# Side-chain changes in a nanobody against an *Adineta ricciae* DED protein

The target is a death effector domain (DED)-containing protein from *Adineta ricciae*, possibly shown here as a single domain. Its site is a largely helical surface mixing hydrophobic and polar side chains. All structures are modeled, so every effect on binding should be read as a prediction, not a measurement.

Target sequence: MAAANNNTFRLLLIDIGDRLSMQNRQSLVFFLGDAAPRQILDTIAHDSRSSMNILWDALIERQQIGPNNVNLLISCFQSIGRIDLVKRLKEYTRTPAEPAASFREADD

Starting nanobody: EVQLVESGGGLVQAGGSLRLSCAASGSISSANVVGWYRQAPGKQRVVVASINKDGRTYYSNSVKGRFTISRDNAKNTVYLQMNSLKPEDTAVYYCWLFFSVNNDYWGQGTQVTVSS

Folding the sequences together gives this model.
Amino acid sequence: MAAANNNTFRLLLIDIGDRLSMQNRQSLVFFLGDAAPRQILDTIAHDSRSSMNILWDALIERQQIGPNNVNLLISCFQSIGRIDLVKRLKEYTRTPAEPAASFREADD
Amino acid sequence: EVQLVESGGGLVQAGGSLRLSCAASGSISSANVVGWYRQAPGKQRVVVASINKDGRTYYSNSVKGRFTISRDNAKNTVYLQMNSLKPEDTAVYYCWLFFSVNNDYWGQGTQVTVSS
């Protein structure tokens, strides 16, 4: 049960990583700031052969993202205009509910 | 509910400048990202510029060097300074605030029209 849920999340992250250009990586690293270790951020931004999974693993380890928390990723991808990835992440978080627009207000 | 009101749009000749403002009815200091999108007739809404809590900015390639985003948390206002405007910049410009998943807000939009 827990392993299957983590596997689904990990497969989502792999798919997202495969869709990122080097320019997307550099923008993402810039927006992440202190959320991940500097060495990992520098590797992702400068080494095109590196796997995005090293960044995902670091973010998970630091509790910045997880199966129930993808807010950081959504904010980053919407900031750089990857609306397709925002949609993927919102669909991942959705339980059976209205496909209501994200414009509805909620208290902070 | 946070309400967003854009202002500063209008008609301007190519090469001119406009400054867009987005006034929020509540605090923006906790918004993780604020930004501007635009939508030209018949096209999808696309990102123009964004700025996060730490002051880190993003600009689309089409506006880099010409547009500047800023946020004034004390006034709960987001700005977009648009210089060297081109006819291709003609669009409805939307202010956007992001707090968390399903807790983000869009303004009504302000029309910017750049004549050649």
């Amino acid at each position: 049960m827990a392993a299957a849920n983590n596997n689904t999340f990990r497969l989502l992250l792999i798919d997202i990583g495969d869709r990122l250009s080097m320019q997307n990586r550099q923008s993402l690293v810039f927006f992440l700031g202190d959320a991940a270790p500097r060495q990992i951020l520098d590797t992702i931004a400068h080494d095109s052969r590196s796997s995005m999974n090293i960044l995902w693993d670091a973010l998970i380890e630091r509790q910045q993202i997880g199966p129930n928390n993808v807010n950081l990723l959504i904010s980053c991808f919407q900031s750089i205009g990857r609306i397709d990835l925002v949609k993927r992440l919102k669909e991942y978080t959705r339980t059976p509910a209205e496909p209501a627009a994200s414009f509805r207000e909620a208290d902070d | 509910e946070v309400q967003l009101v854009e202002s500063g749009g209008g008609l301007v000749q190519a090469g001119g400048s406009l400054r867009l403002s987005c006034a929020a009815s509540g605090s923006i200091s906790s918004a993780n990202v604020v930004g501007w999108y635009r939508q030209a007739p018949g096209k999808q809404r696309v990102v123009v510029a964004s700025i996060n809590k730490d002051g880190r900015t993003y600009y689309s390639n089409s506006v880099k060097g010409r547009f500047t985003i800023s946020r004034d948390n004390a006034k709960n206002t987001v700005y977009l300074q648009m210089n060297s405007l081109k006819p291709e910049d003609t669009a409805v410009y939307y202010c956007w605030l992001f707090f968390s998943v399903n807790n983000d807000y869009w303004g009504q939009g302000t029309q910017v029209t750049v004549s050649s």

Numbering is sequential along each chain. Each candidate is built from, and compared with, the working design, meaning the best so far.

## 1. N32L + N102E

N32L + N102E is predicted to stabilize the complex greatly and becomes the working design. In CDR1, Asn32 has no persistent contact, whereas Leu32 lies against target Asn71 and Ser75. Binder Asn52 also gains a hydrogen bond to the target's Phe31 backbone. CDR3 position 102 stays clear of the target. Added nonpolar packing is a plausible cause, although neither change is tested alone.

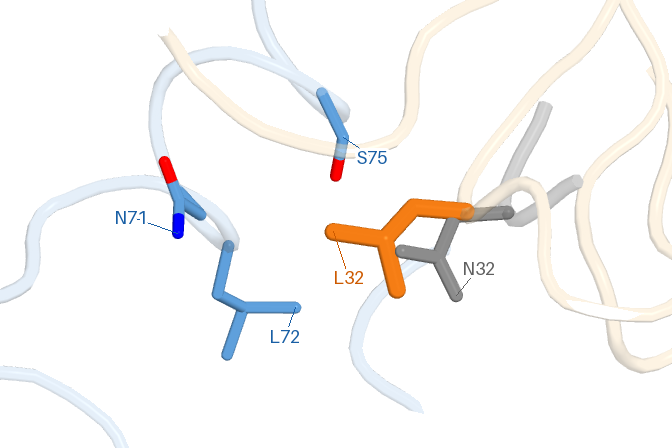
N32L near target Asn71, Leu72 and Ser75, with the old side chain gray, the new one orange and target residues blue. These views use one predicted model apiece and draw its polar contacts as dashes; some don't hold up in repeat predictions, and the text doesn't count them.

## 2. V34M + S100N

Predicted affinity increases with V34M + S100N, and both changes are kept. CDR1 position 34 makes no lasting target contact, and CDR3 position 100 only grazes target Asn71, before and after. Binder Trp96 newly meets target Ser79, so the benefit may be indirect.

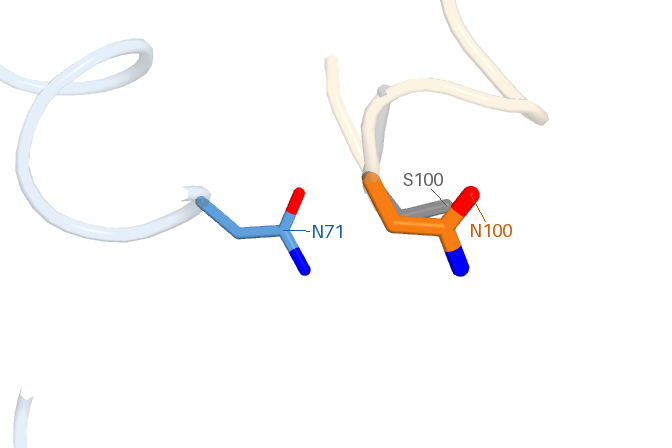
S100N beside target Asn71.

## 3. N103D

N103D is predicted to be harmless but no improvement, and is not retained. Neither side chain at this CDR3 position engages the target, which may explain why the added charge matters little.

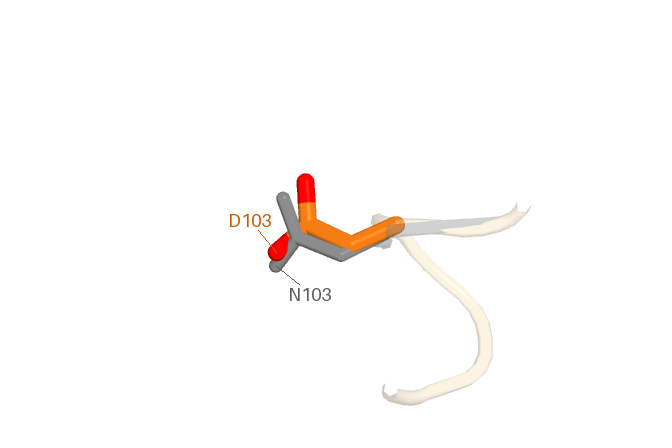
N103D, with no target residue close enough to draw.

## 4. V33A

V33A is predicted to be helpful and joins the working design. In CDR1, Val33 rests against target Ser75, while the smaller Ala33 only brushes Ser75 and Ser79. Lighter contact does not itself explain the gain, but removing a branched side chain may let neighboring residues settle against the helix.

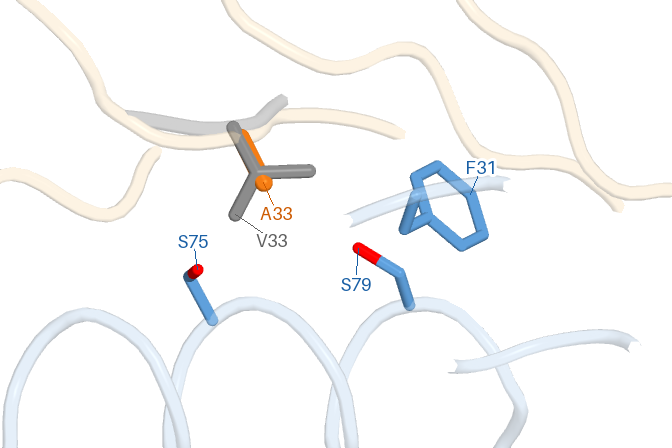
V33A near target Phe31, Ser75 and Ser79.

## 5. E102D + N103D

With E102D + N103D, predicted affinity is essentially unchanged, and the working design stands. Both CDR3 positions remain off the interface. Binder Val101 picks up contact with target Ile74, to no evident benefit.

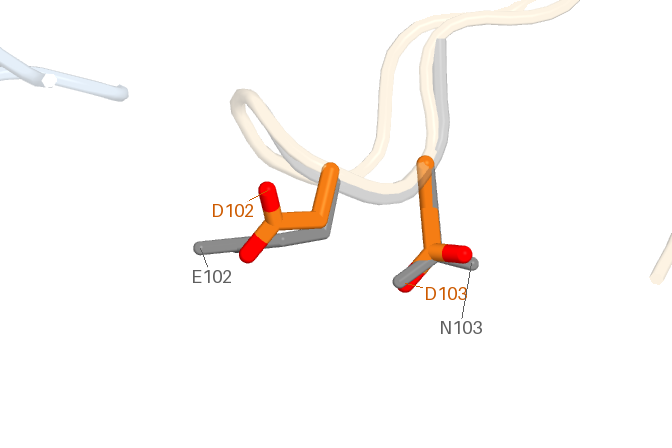
E102D + N103D, with no target residue within drawing range.

## 6. Y58D + V101I

Y58D + V101I is predicted to destabilize the complex severely and is dropped. In CDR2, Tyr58 covers target Phe31, Ser79 and Ile80, but Asp58 reaches only Phe31. Framework Val47 also loses target Ile80. In CDR3, Ile101 keeps valine's backbone hydrogen bond to target Asn71 and adds contact with Lys90 and Thr93. Aspartate is the likelier cause, since desolvating a carboxylate beside hydrophobic residues is costly.

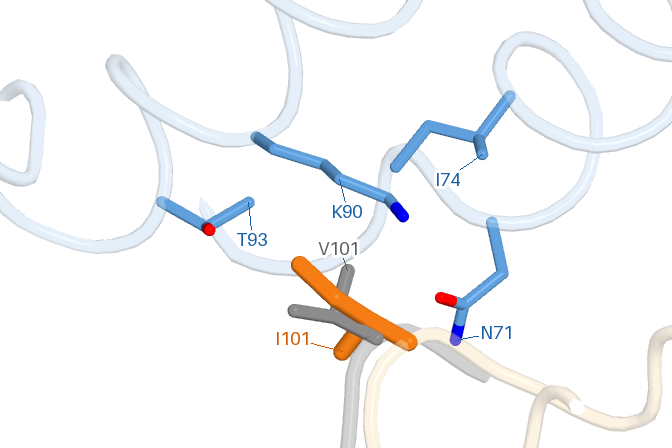
V101I among target Asn71, Ile74, Lys90 and Thr93.

## 7. S50A + Y58G

S50A + Y58G leaves predicted stability about level and is not adopted. In CDR2, Ala50 still touches target Ser79 but loses serine's hydrogen bond to its backbone. Gly58 gives up the ring's packing and merely skims target Phe31. New contacts, from binder Ala33 to target Ser75 and binder Arg56 to target Gly33, may compensate. Losing the ring alone therefore seems insufficient to explain candidate 6.

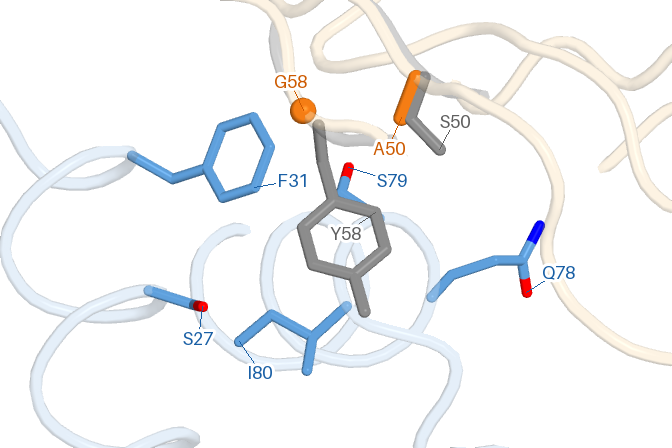
S50A + Y58G near target Ser27, Phe31, Gln78, Ser79 and Ile80.

## 8. F98D + D104Y

Predicted affinity decreases sharply with F98D + D104Y, which is discarded. In CDR3, Phe98 sits against target Asn71, Ile74 and Ser75, whereas Asp98 only grazes the latter two. Tyr104 trades aspartate's salt bridge with target Lys90 for packing and a hydrogen bond at Gln78, and the nanobody shifts. Losing the ring, the ion pair or both could be responsible.

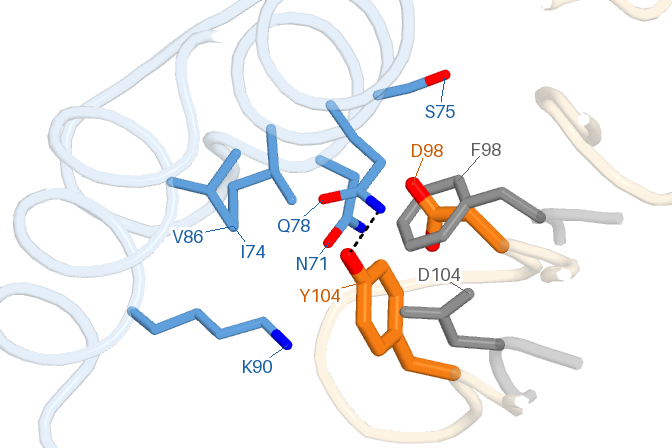
F98D + D104Y near target Asn71, Ile74, Ser75, Gln78, Val86 and Lys90.

## 9. R56K + Y58F

R56K + Y58F is predicted to be neutral, so the working design stays. In CDR2, Lys56 reproduces arginine's packing against target Phe30 and Phe31 and its hydrogen bond to the Phe30 backbone. Phe58 keeps tyrosine's contacts, suggesting that the hydroxyl is dispensable.

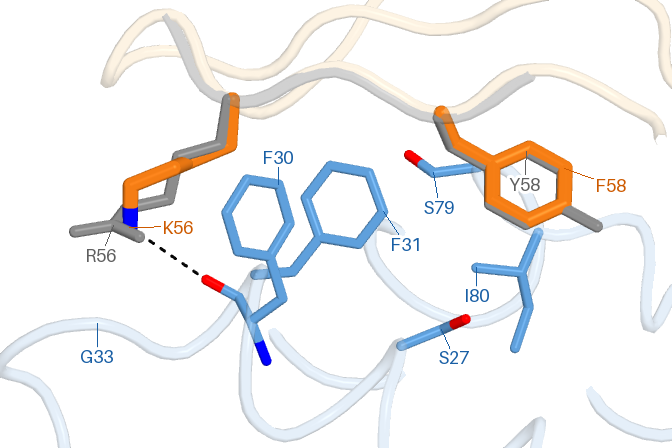
R56K + Y58F near target Ser27, Phe30, Phe31, Gly33, Ser79 and Ile80.

## 10. T57F

T57F has no appreciable effect on predicted affinity and is set aside. Like threonine, the new CDR2 ring makes only glancing contact with target Phe30 and Phe31, though binder Arg56 now reaches target Gly33. Position 57 seems poorly placed to exploit these aromatics.

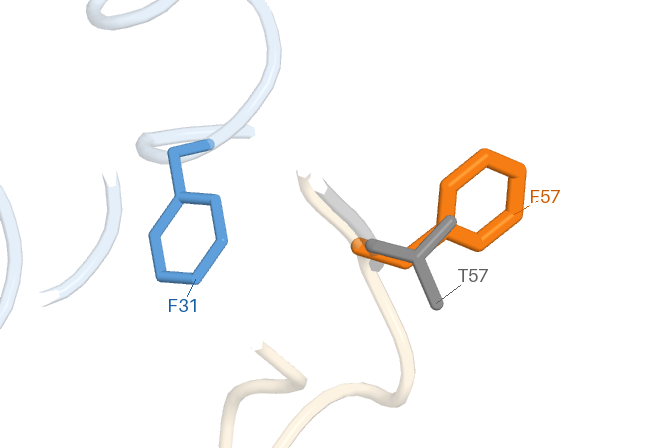
T57F beside target Phe31.

## 11. L32K + N52D

L32K + N52D is predicted to be harmful and is not kept. Lys32 retains leucine's contacts with target Asn71 and Ser75 but brings a charge to them. In CDR2, Asp52 still touches target Phe31 but loses the hydrogen bond to its backbone, perhaps because aspartate lacks asparagine's donor group. Either change could account for the decline.

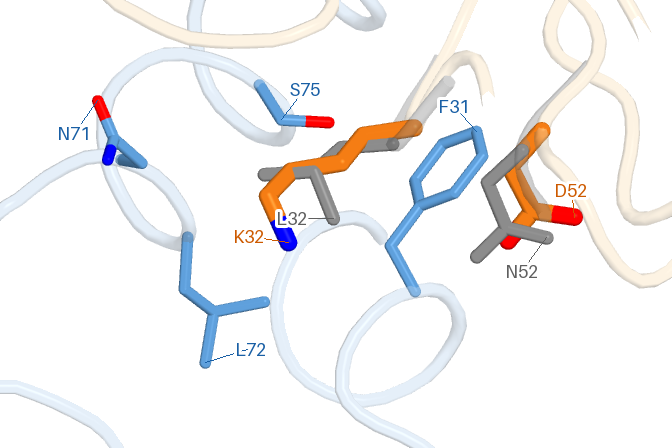
L32K + N52D near target Phe31, Asn71, Leu72 and Ser75.

## 12. Y58F + V101L

Predicted affinity holds steady with Y58F + V101L, and the working design is unchanged. Phe58 preserves tyrosine's contacts and adds target Ser27. Leu101 keeps the backbone hydrogen bond to target Asn71 and extends to Ile74, Lys90 and Thr93. This tolerance of bulk at 101 points further toward Asp58 in candidate 6, although isoleucine branches differently.

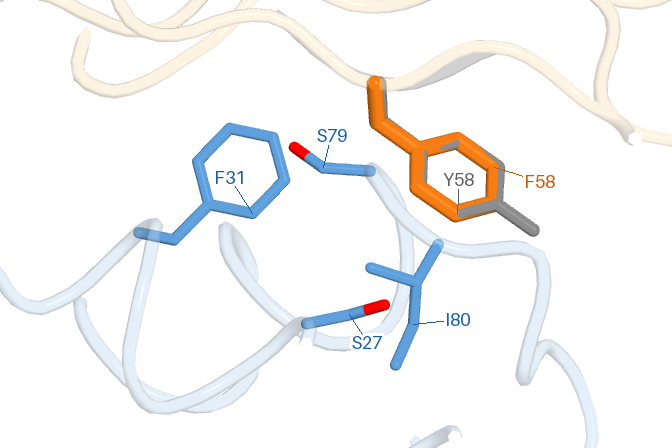
Y58F near target Ser27, Phe31, Ser79 and Ile80.

## 13. S50N + F98V

S50N + F98V is predicted to be very harmful and is rejected. The model cannot place the nanobody reliably, so new contacts cannot be assigned. Asparagine may crowd target Ser79, where Ser50 forms its hydrogen bond, and valine may be too short to replace Phe98 against the target helix.

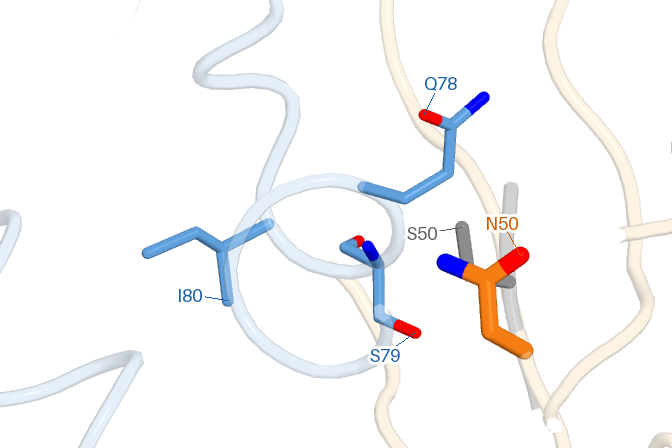
S50N near target Gln78, Ser79 and Ile80.

## 14. S50G + F98L

S50G + F98L is predicted to destabilize the complex strongly and is not carried forward. The binding orientation is again uncertain. Since candidate 7 tolerates losing the Ser50 hydrogen bond, suspicion falls on replacing the flat Phe98 ring, although glycine could also loosen the binder's backbone.

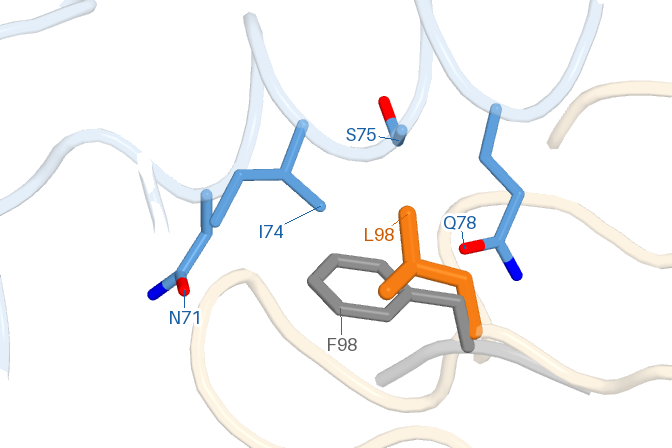
F98L, laid onto the earlier design's pose, near target Asn71, Ile74, Ser75 and Gln78.

## 15. R56K + Y58N

R56K + Y58N is predicted to be harmless, without displacing the working design. Lys56 still touches target Phe30 but loses the backbone hydrogen bond and the Phe31 contact. Asn58 keeps contact with target Phe31 and Ile80 and hydrogen-bonds to the Ser79 backbone. Asparagine resembles aspartate in size, which suggests that charge is the liability at 58.

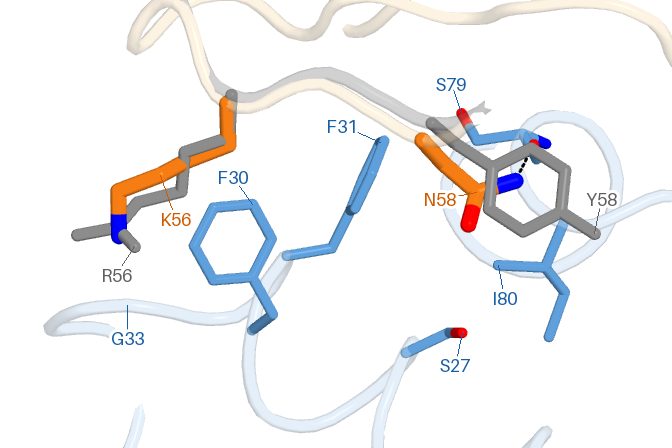
R56K + Y58N near target Ser27, Phe30, Phe31, Gly33, Ser79 and Ile80.

## 16. Y58D + F98A

For Y58D + F98A, predicted affinity decreases steeply, and the candidate is dropped. The nanobody adopts a different pose, with neither new residue holding contact with the target. Both changes fit earlier suspicions, but their effects cannot be separated.

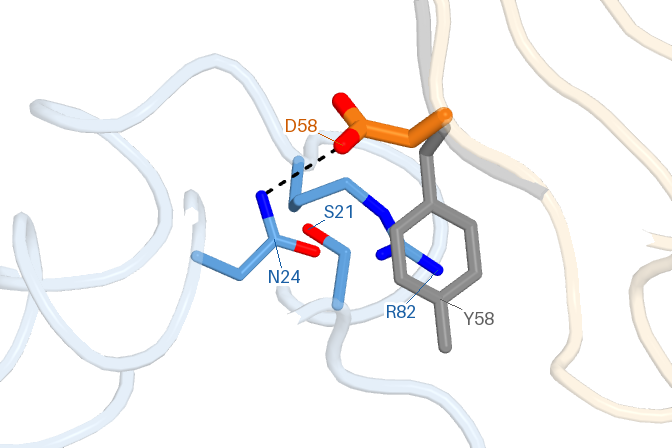
Y58D, with the old binder laid onto the new pose, near target Ser21, Asn24 and Arg82.

## Resulting design

The best design is candidate 4, carrying N32L + V33A + V34M + S100N + N102E. Its interface is modeled with confidence, and its predicted binding is far better than that of the starting nanobody.

Final nanobody: EVQLVESGGGLVQAGGSLRLSCAASGSISSALAMGWYRQAPGKQRVVVASINKDGRTYYSNSVKGRFTISRDNAKNTVYLQMNSLKPEDTAVYYCWLFFNVENDYWGQGTQVTVSS

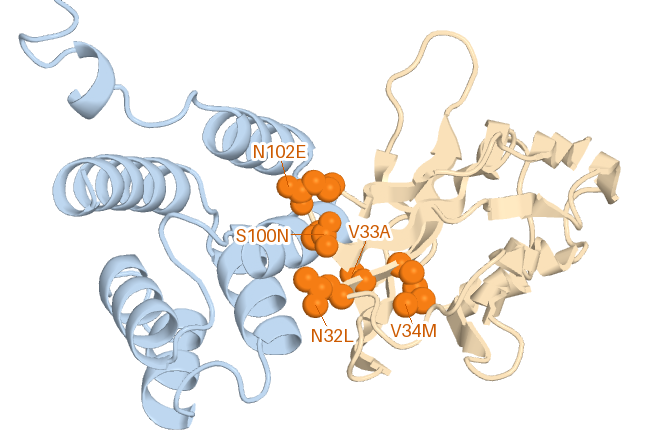
The final complex, with the target pale blue, the binder pale orange and side chains that differ from the start as orange spheres.

## What the predictions favor

Along the target helix bearing Asn71, Ile74 and Ser75, the predictions favor Phe98 on the binder, with hydrophobic Leu32 and small Ala33 in CDR1. Every candidate replacing Phe98 fares much worse, though always alongside another change. Binder Tyr37, Val47 and Trp96 cover target Gln78 to Gly81 and are never varied. Binder Asn52 hydrogen-bonds to the target's Phe31 backbone and Asp104 pairs with target Lys90, and both appear worth keeping.

Other binder positions look more permissive: serine or alanine at 50, arginine or lysine at 56, varied uncharged residues at 58, and valine or leucine at 101. Extra bulk at 57 or charge at 103 brings no predicted gain. The predictions argue against aspartate at 58, losing the ring at 98, and introducing charges at 32 and 52 together.